# Designing a minibinder against a sigma factor 70 region 4 protein

The target is an RNA polymerase sigma factor 70 region 4 type 2 domain-containing protein from Alphaproteobacteria.

Target sequence: MTESNGEILAKLDLLVRLQALSMVARFESSKDKIVFLGRAGMSPKDIADLLQTSSNHVNVTLSKARKTGKAARENDEQAKG

Starting minibinder: SEEERRKFERLYEELSEDFEIIKELFNAAKKEKDPEEKAKQIKKLELVLKLVIFNIEYLIKRAPPDIAEKLRKLLEEARKELEKIRAAQ

Predicted starting complex, target first:
Amino acid sequence: MTESNGEILAKLDLLVRLQALSMVARFESSKDKIVFLGRAGMSPKDIADLLQTSSNHVNVTLSKARKTGKAARENDEQAKG
Amino acid sequence: SEEERRKFERLYEELSEDFEIIKELFNAAKKEKDPEEKAKQIKKLELVLKLVIFNIEYLIKRAPPDIAEKLRKLLEEARKELEKIRAAQ
Repeated sequence: MTESNGEILAKLDLLVRLQALSMVARFESSKDKIVFLGRAGMSPKDIADLLQTSSNHVNVTLSKARKTGKAARENDEQAKG
Repeated sequence: SEEERRKFERLYEELSEDFEIIKELFNAAKKEKDPEEKAKQIKKLELVLKLVIFNIEYLIKRAPPDIAEKLRKLLEEARKELEKIRAAQ
């Protein structure tokens, strides 16, 4: 039996989850949460686990957001001044 | 507003507490005798501290000035800790 201390990794996973949830609490849309966490360096698998969705959904969302994010950023800056 | 200030102050307190926990877990990881497990722990520590740093950088731009200053001090300490974690790899 590997005597790995899963407690430390479990605590670290909890901290990642708590930190990531705190970061995205300000966003209402799942898309914005996914995009923000992806930019912060979380893998799609970790994002999916955090937000209780599939890696496929996260990957699709990140792919769409890269294209739409350019347009949305431009529109938001123009619309809000 | 006073309500907005209170929200930022709570966010700062949570980040500060999380940072203290990260430092404790790093000390524990340094003592891990299984090299494979130690490497996993330190890699995960790097990830969580990078998230803390990213979050602090994001909040600094939006927090009231006095809270932003507290966040900047925490950010500098977190960056120093990140360098220690990277050096331990």

Nothing here was measured in a lab; every structure and outcome comes from computational prediction.

## 1. L51A

Would L51A in the binder count as an affinity-maturing change? No, predicted affinity erodes sharply. Leu51, in the binder's second helix, packs against the target's Val16, Ala40 and Met42. With alanine, no reliable bound arrangement emerges, suggesting that this greasy patch needs a larger side chain to fill it.

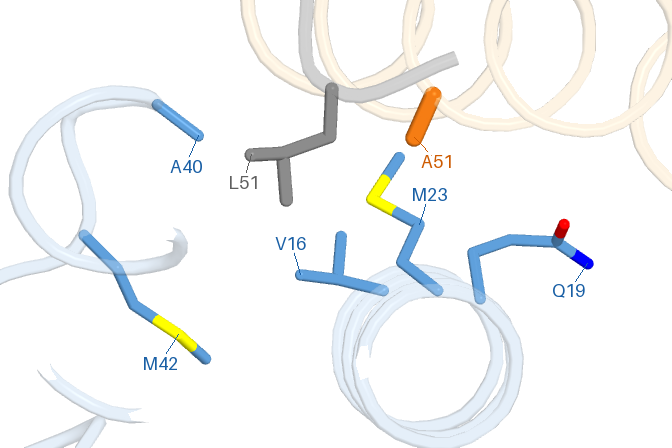
L51A near target Val16, Ala40 and Met42, with the old side chain gray, the new one orange and target residues blue. Dashes in these pictures mark polar contacts in a single prediction; the description keeps to bonds found in a majority of the models.

## 2. I85V

How would I85V change the interaction with the target? It is predicted to strengthen it, and we keep it. Neither residue at this third-helix position makes steady target contact. Binder Ala28 newly packs against target Ile8, but any link to so remote a replacement is unclear.

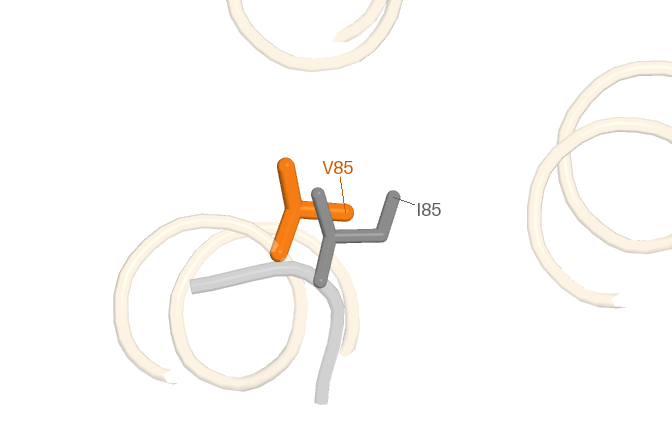
I85V, with no target residue close enough to draw.

## 3. E32L

Does E32L improve binding over the best design so far? No, the prediction is a large regression. The binder's loop residue Glu32 only grazes target Asn5, whereas leucine packs against Asn5 and Ile8. Nearby contacts rearrange, with binder Lys40 leaving target Leu9. Extra packing fails to explain the loss; perhaps this loop prefers a polar residue.

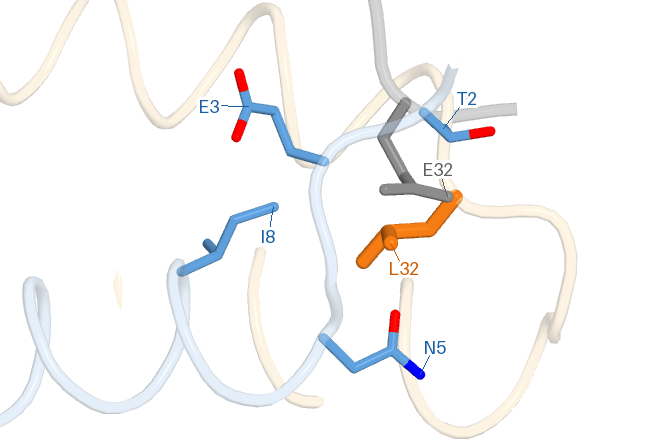
E32L near target Asn5 and Ile8.

## 4. L11Y/A28L

Would L11Y/A28L lose grip on the target? Yes, its modelled grip loosens. In the binder's first helix, position 11 still has no steady target contact, and Leu28 meets the same target Ile8 that alanine does. The added bulk finds no new partner, though we cannot say which replacement does the harm.

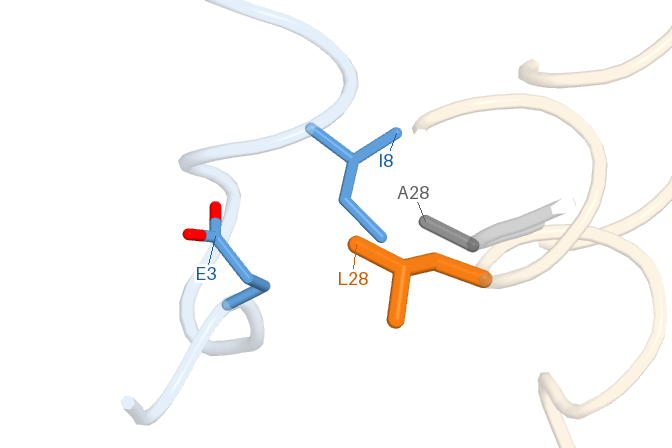
A28L near target Glu3 and Ile8.

## 5. Q41M/F54Y

Does Q41M/F54Y bind more tightly than the best design so far? Yes, in the prediction, and both second-helix replacements stay. Met41 retains glutamine's packing on target Ile8 and Leu9 and adds Asn5. Tyr54 keeps target Phe36 but gives up Arg39 and Ala40. A flexible, nonpolar methionine plausibly suits those aliphatic neighbours, but the two replacements share the credit.

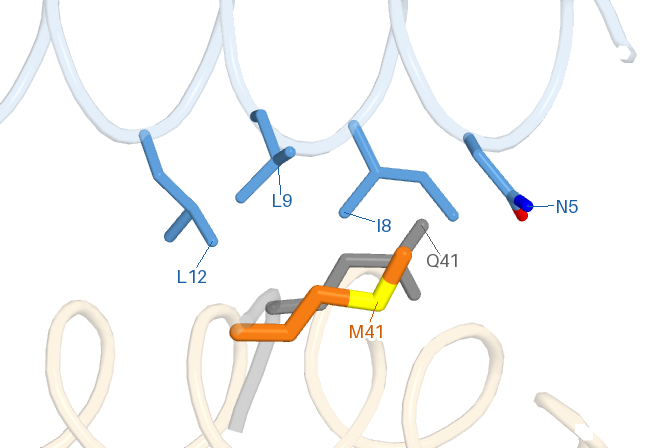
Q41M near target Asn5, Ile8, Leu9 and Leu12.

## 6. K40R/L47Q

Is K40R/L47Q expected to mature affinity? No, it erodes it. Binder position 40 only brushes target Leu9 either way. Leu47, in the second helix, covers target Val16, Ala40, Gly41 and Met42; glutamine keeps just Val16 and adds a hydrogen bond to target Asp46. Binder Lys50 also loses its hold on target Ala40. One polar bond seems poor payment for the lost packing.

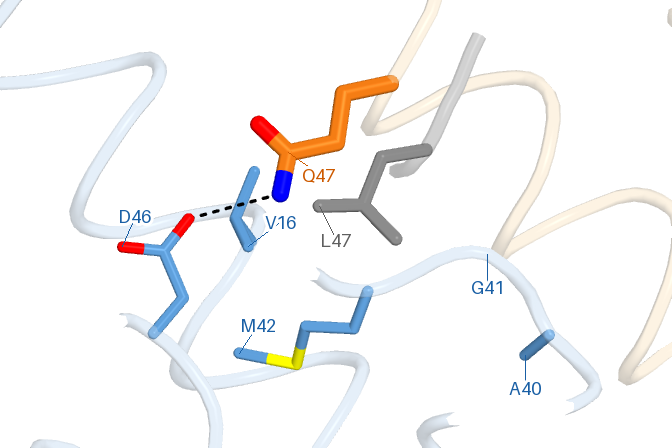
L47Q near target Val16, Ala40, Gly41, Met42 and Asp46.

## 7. I22V/K50F

What would I22V/K50F do to the interaction? It is predicted to weaken it. Binder position 22 stays at the fringe of target Leu15. Phe50 adds packing on target Phe36 but cannot donate lysine's hydrogen bond to the backbone of target Ala40. That bond may be worth more than the aromatic contact.

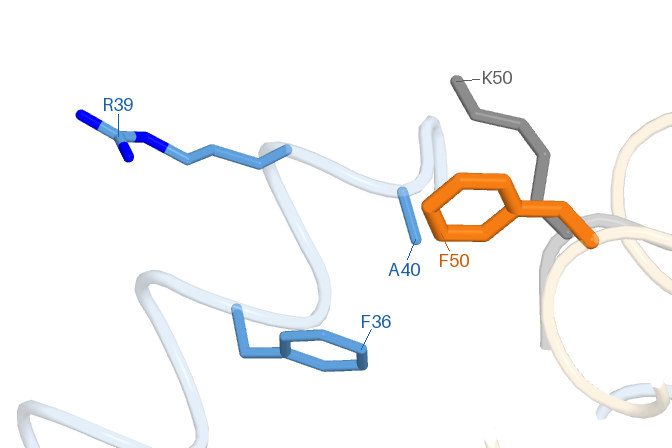
K50F near target Phe36, Arg39 and Ala40.

## 8. L11E

Does L11E represent an improvement in binding? Yes, a predicted improvement, which we carry forward. Binder Leu11 has no steady target contact, while glutamate forms a salt bridge with target Arg26. Tyrosine found no partner here, so the complementary charge is probably what helps.

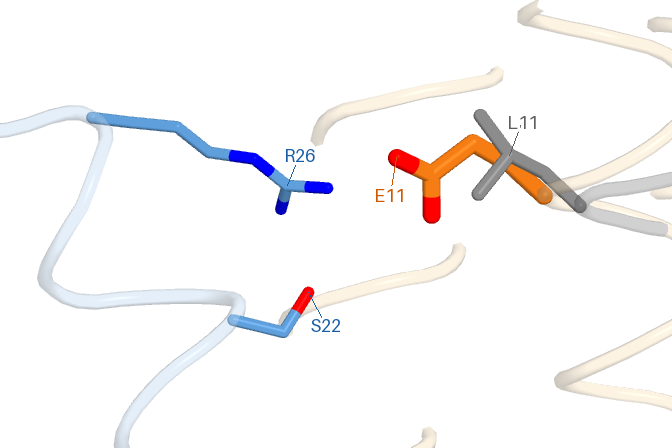
L11E near target Ser22 and Arg26.

## 9. A28I/L59G

If A28I/L59G were made, would its grip slip? Yes, it is expected to loosen. Binder Ile28, like alanine, packs only on target Ile8. Gly59 drops leucine's faint contact with target Arg26, and binder Asn55 loses its hydrogen bond to that arginine. Glycine may destabilize the second helix, or position 28 may have little room to spare.

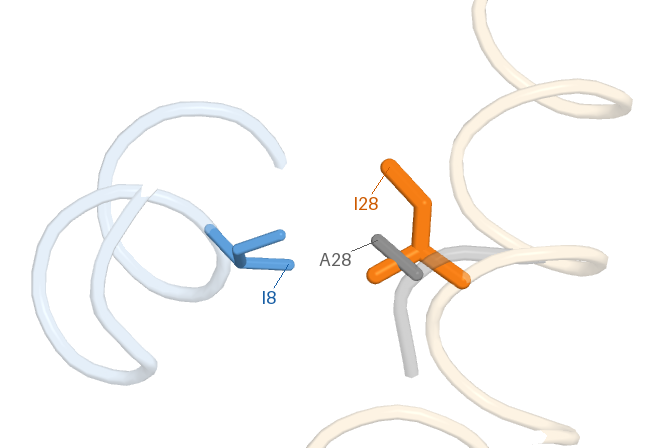
A28I near target Ile8.

## 10. I21L

Is I21L a tighter binder than the best design so far? No, predicted binding is essentially unchanged, so Ile21 stays. In the binder's first helix, leucine turns a glancing contact with target Leu15 into proper packing. Either hydrophobic shape apparently serves.

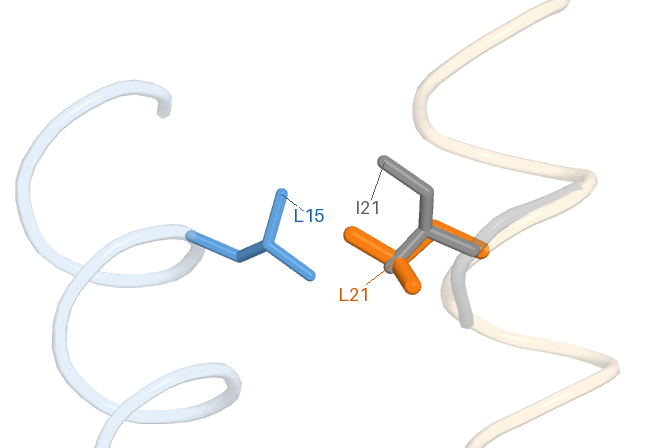
I21L near target Leu15.

## 11. E32T/Y58W

Would E32T/Y58W mature affinity? Yes, the prediction says it does, and both are kept. Binder Thr32 stays polar and lightly brushes target Ile8 as well as Asn5. Trp58, in the second helix, gives up target Met23 but keeps Arg26, while binder Met41 gains target Leu12. Tryptophan's broad ring can pair well with arginine, though its share of the gain is not isolated.

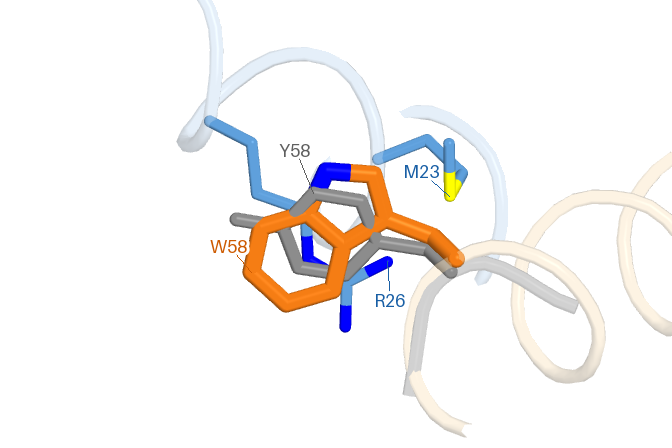
Y58W near target Met23 and Arg26.

## 12. E37D

How would E37D alter the interaction? The prediction is that it likely wouldn't, and we keep Glu37. Early in the binder's second helix, aspartate retains the packing on target Asn5 and adds a hydrogen bond. At the interface's edge, such a bond may merely replace one with water.

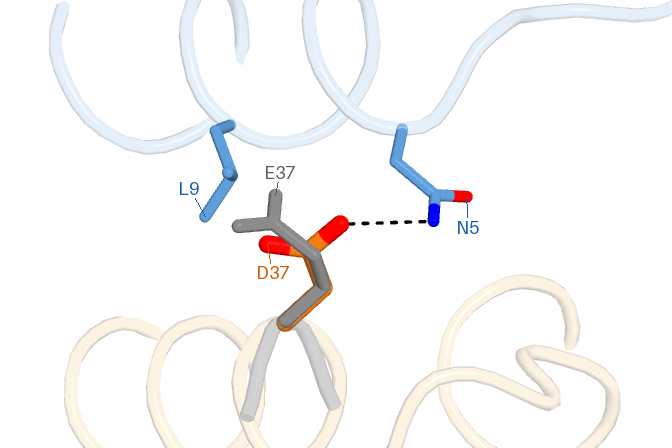
E37D near target Asn5 and Leu9.

## 13. M41Q/W58Y

Does M41Q/W58Y, which restores two starting residues, improve binding? No, it is a predicted regression. Binder Gln41 hydrogen-bonds to target Asn5 but loses Leu12, while Tyr58 regains target Met23 alongside Arg26. At least one of Met41 and Trp58 is therefore contributing, perhaps through greater nonpolar surface.

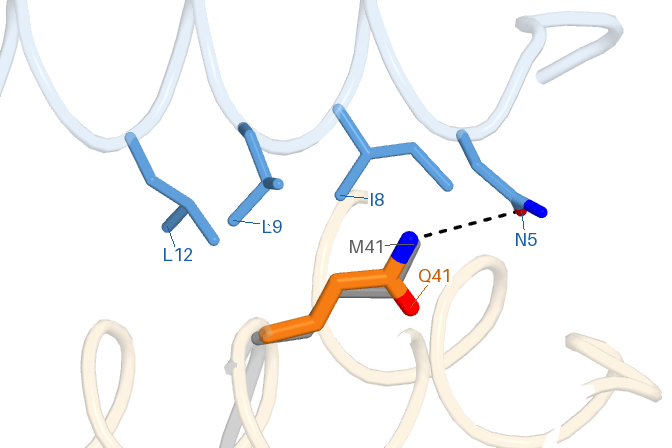
M41Q near target Asn5, Ile8, Leu9 and Leu12.

## 14. D34E/K40E

Would D34E/K40E loosen the binder's hold? No, its modelled grip stays about the same, and neither is kept. The binder's loop residue Glu34 now hydrogen-bonds to target Asn5, as does Glu37, and Glu40 packs on target Leu9, which lysine only skims. Again, extra bonds to Asn5 come without a gain.

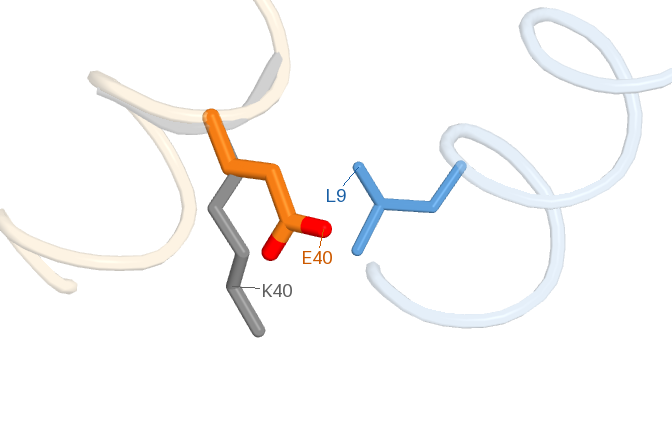
K40E near target Leu9.

## 15. L15Y/E37L

Does L15Y/E37L bind more tightly than the best design so far? No, predicted binding is weaker. Where binder Leu15 only grazes target Gln19, tyrosine packs against it and hydrogen-bonds to target Ser22. Leu37 keeps glutamate's contact with target Asn5. Binder Leu51, however, loses target Val16, so peripheral gains may come at the core's expense.

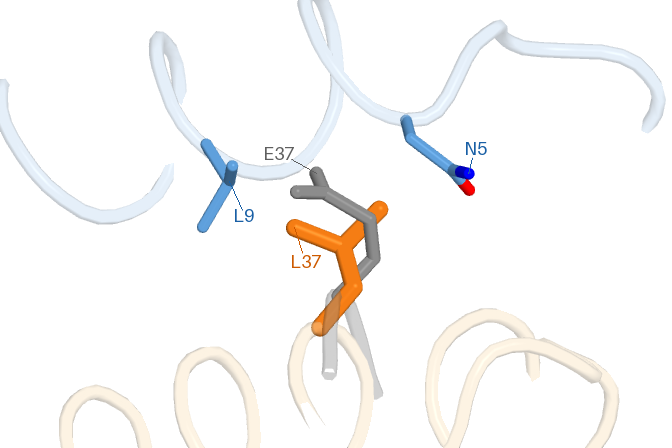
E37L near target Asn5 and Leu9.

## 16. L47R/L59S

Is L47R/L59S an affinity-maturing change? No, computed affinity falls steeply. Binder Arg47 forms a salt bridge with target Asp46 but abandons Ala40, Gly41 and Met42. Ser59, like leucine, scarcely reaches target Arg26. Binder Lys50 and Asn55 each lose a hydrogen bond. As with glutamine, reaching Asp46 seems not to compensate for uncovering the hydrophobic patch, though Ser59 may also contribute.

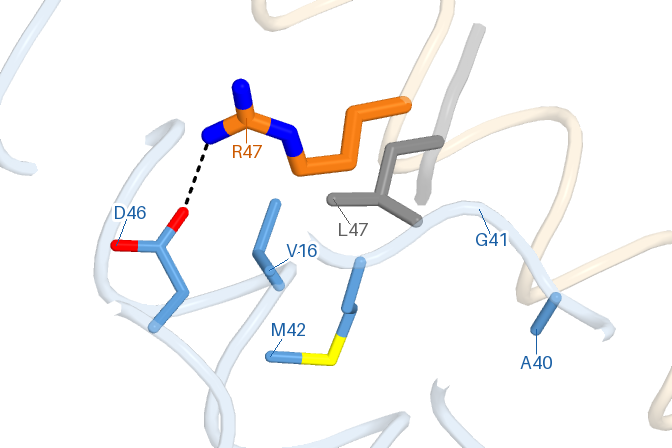
L47R near target Val16, Ala40, Gly41, Met42 and Asp46.

## 17. L47M/N55Q

How would L47M/N55Q affect the interaction? It is expected to weaken it. Binder Met47 keeps target Val16 and Met42 but misses Ala40 and Gly41. Binder Asn55 hydrogen-bonds to target Gln19, Ser22 and Arg26; the longer glutamine loses Arg26. Both replacements preserve the chemistry, so shape probably matters at one or both sites.

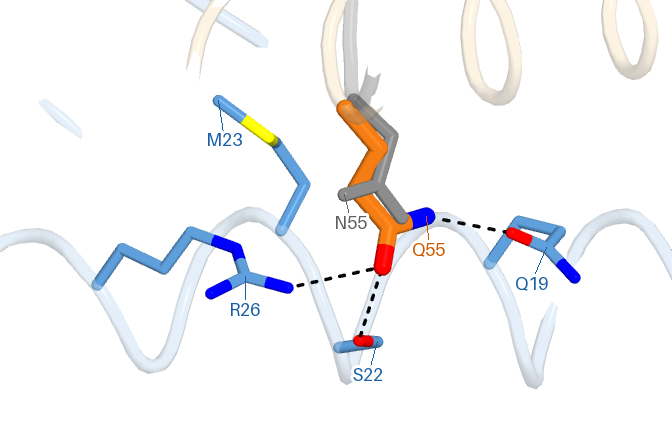
N55Q near target Gln19, Ser22, Met23 and Arg26.

## 18. E37Q

Is E37Q an improvement in binding? No, predicted binding is neither better nor worse, and Glu37 remains. Glutamine packs on target Asn5 just as glutamate does, suggesting that this binder position does not need its charge.

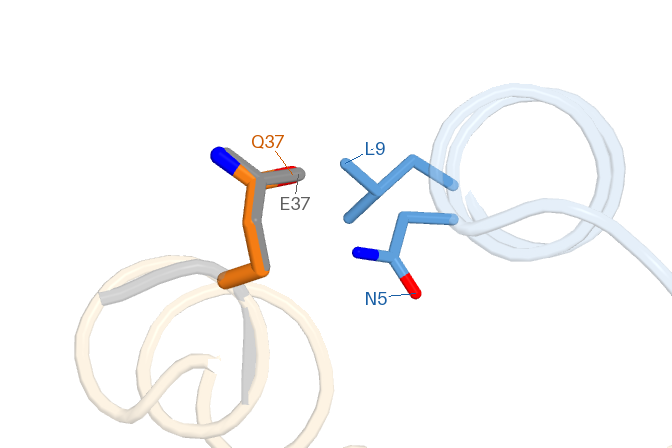
E37Q near target Asn5 and Leu9.

## 19. K50Q/V52W

Would K50Q/V52W lose grip on the target? Yes, the predicted grip loosens. Binder Gln50 still packs on target Ala40 but, like phenylalanine, lacks the backbone hydrogen bond. Trp52 meets only target Gln19, as valine does, while binder Asp18 loses target Leu15 and Asn55 loses its bond to target Ser22. The missing bonds, crowding by tryptophan, or both could be responsible.

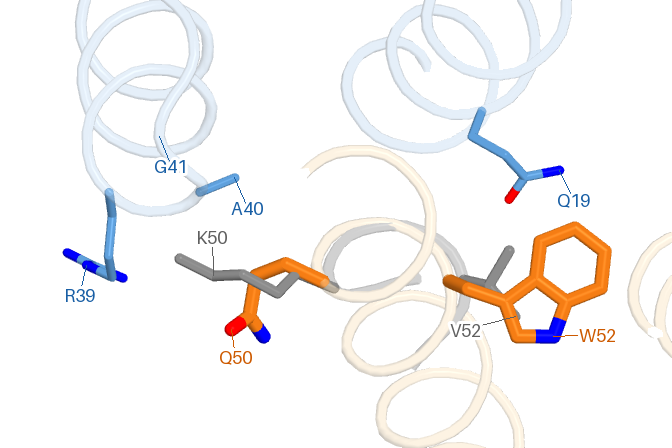
K50Q/V52W near target Gln19, Arg39, Ala40 and Gly41.

## What does this target want from a binder?

The best design overall is mutant 11, carrying L11E/E32T/Q41M/F54Y/Y58W/I85V. It is predicted to bind far better than the start, with a confidently modelled interface.

Final sequence: SEEERRKFEREYEELSEDFEIIKELFNAAKKTKDPEEKAKMIKKLELVLKLVIYNIEWLIKRAPPDIAEKLRKLLEEARKELEKVRAAQ

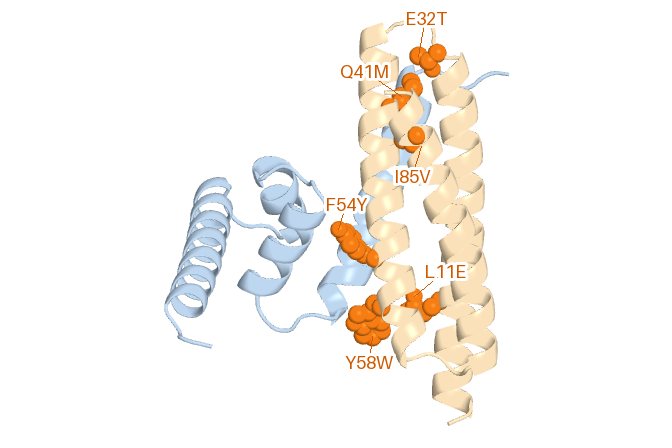
The final complex, with the target pale blue, the binder pale orange and side chains that differ from the start as orange spheres.

The predictions favor a hydrophobic face built mainly on the binder's second helix. Binder Leu47 and Leu51 cover the target patch around Val16 and Ala40, with Val48 alongside. Binder Leu25, Met41 and Leu45 cover the stretch from target Ile8 to Leu12, and Tyr54 meets target Phe36.

Around that face, they favor well-placed polar partners. Target Arg26 takes an acid at binder position 11, a hydrogen bond from Asn55 and a broad aromatic ring at 58. Binder Lys50 bonds to the target's Ala40 backbone, Lys44 pairs with target Asp13, and Asp18 and Asn55 bond to target Gln19.

The clearest things to avoid are alanine at binder position 51 and leucine at 32. Replacing Leu47, Lys50 or Leu59, or enlarging Ala28, also fares poorly, although each was tested only with a second replacement. Extra hydrogen bonds to target Asn5 bring no predicted gain, and reaching target Asp46 does not appear worth the hydrophobic packing it costs.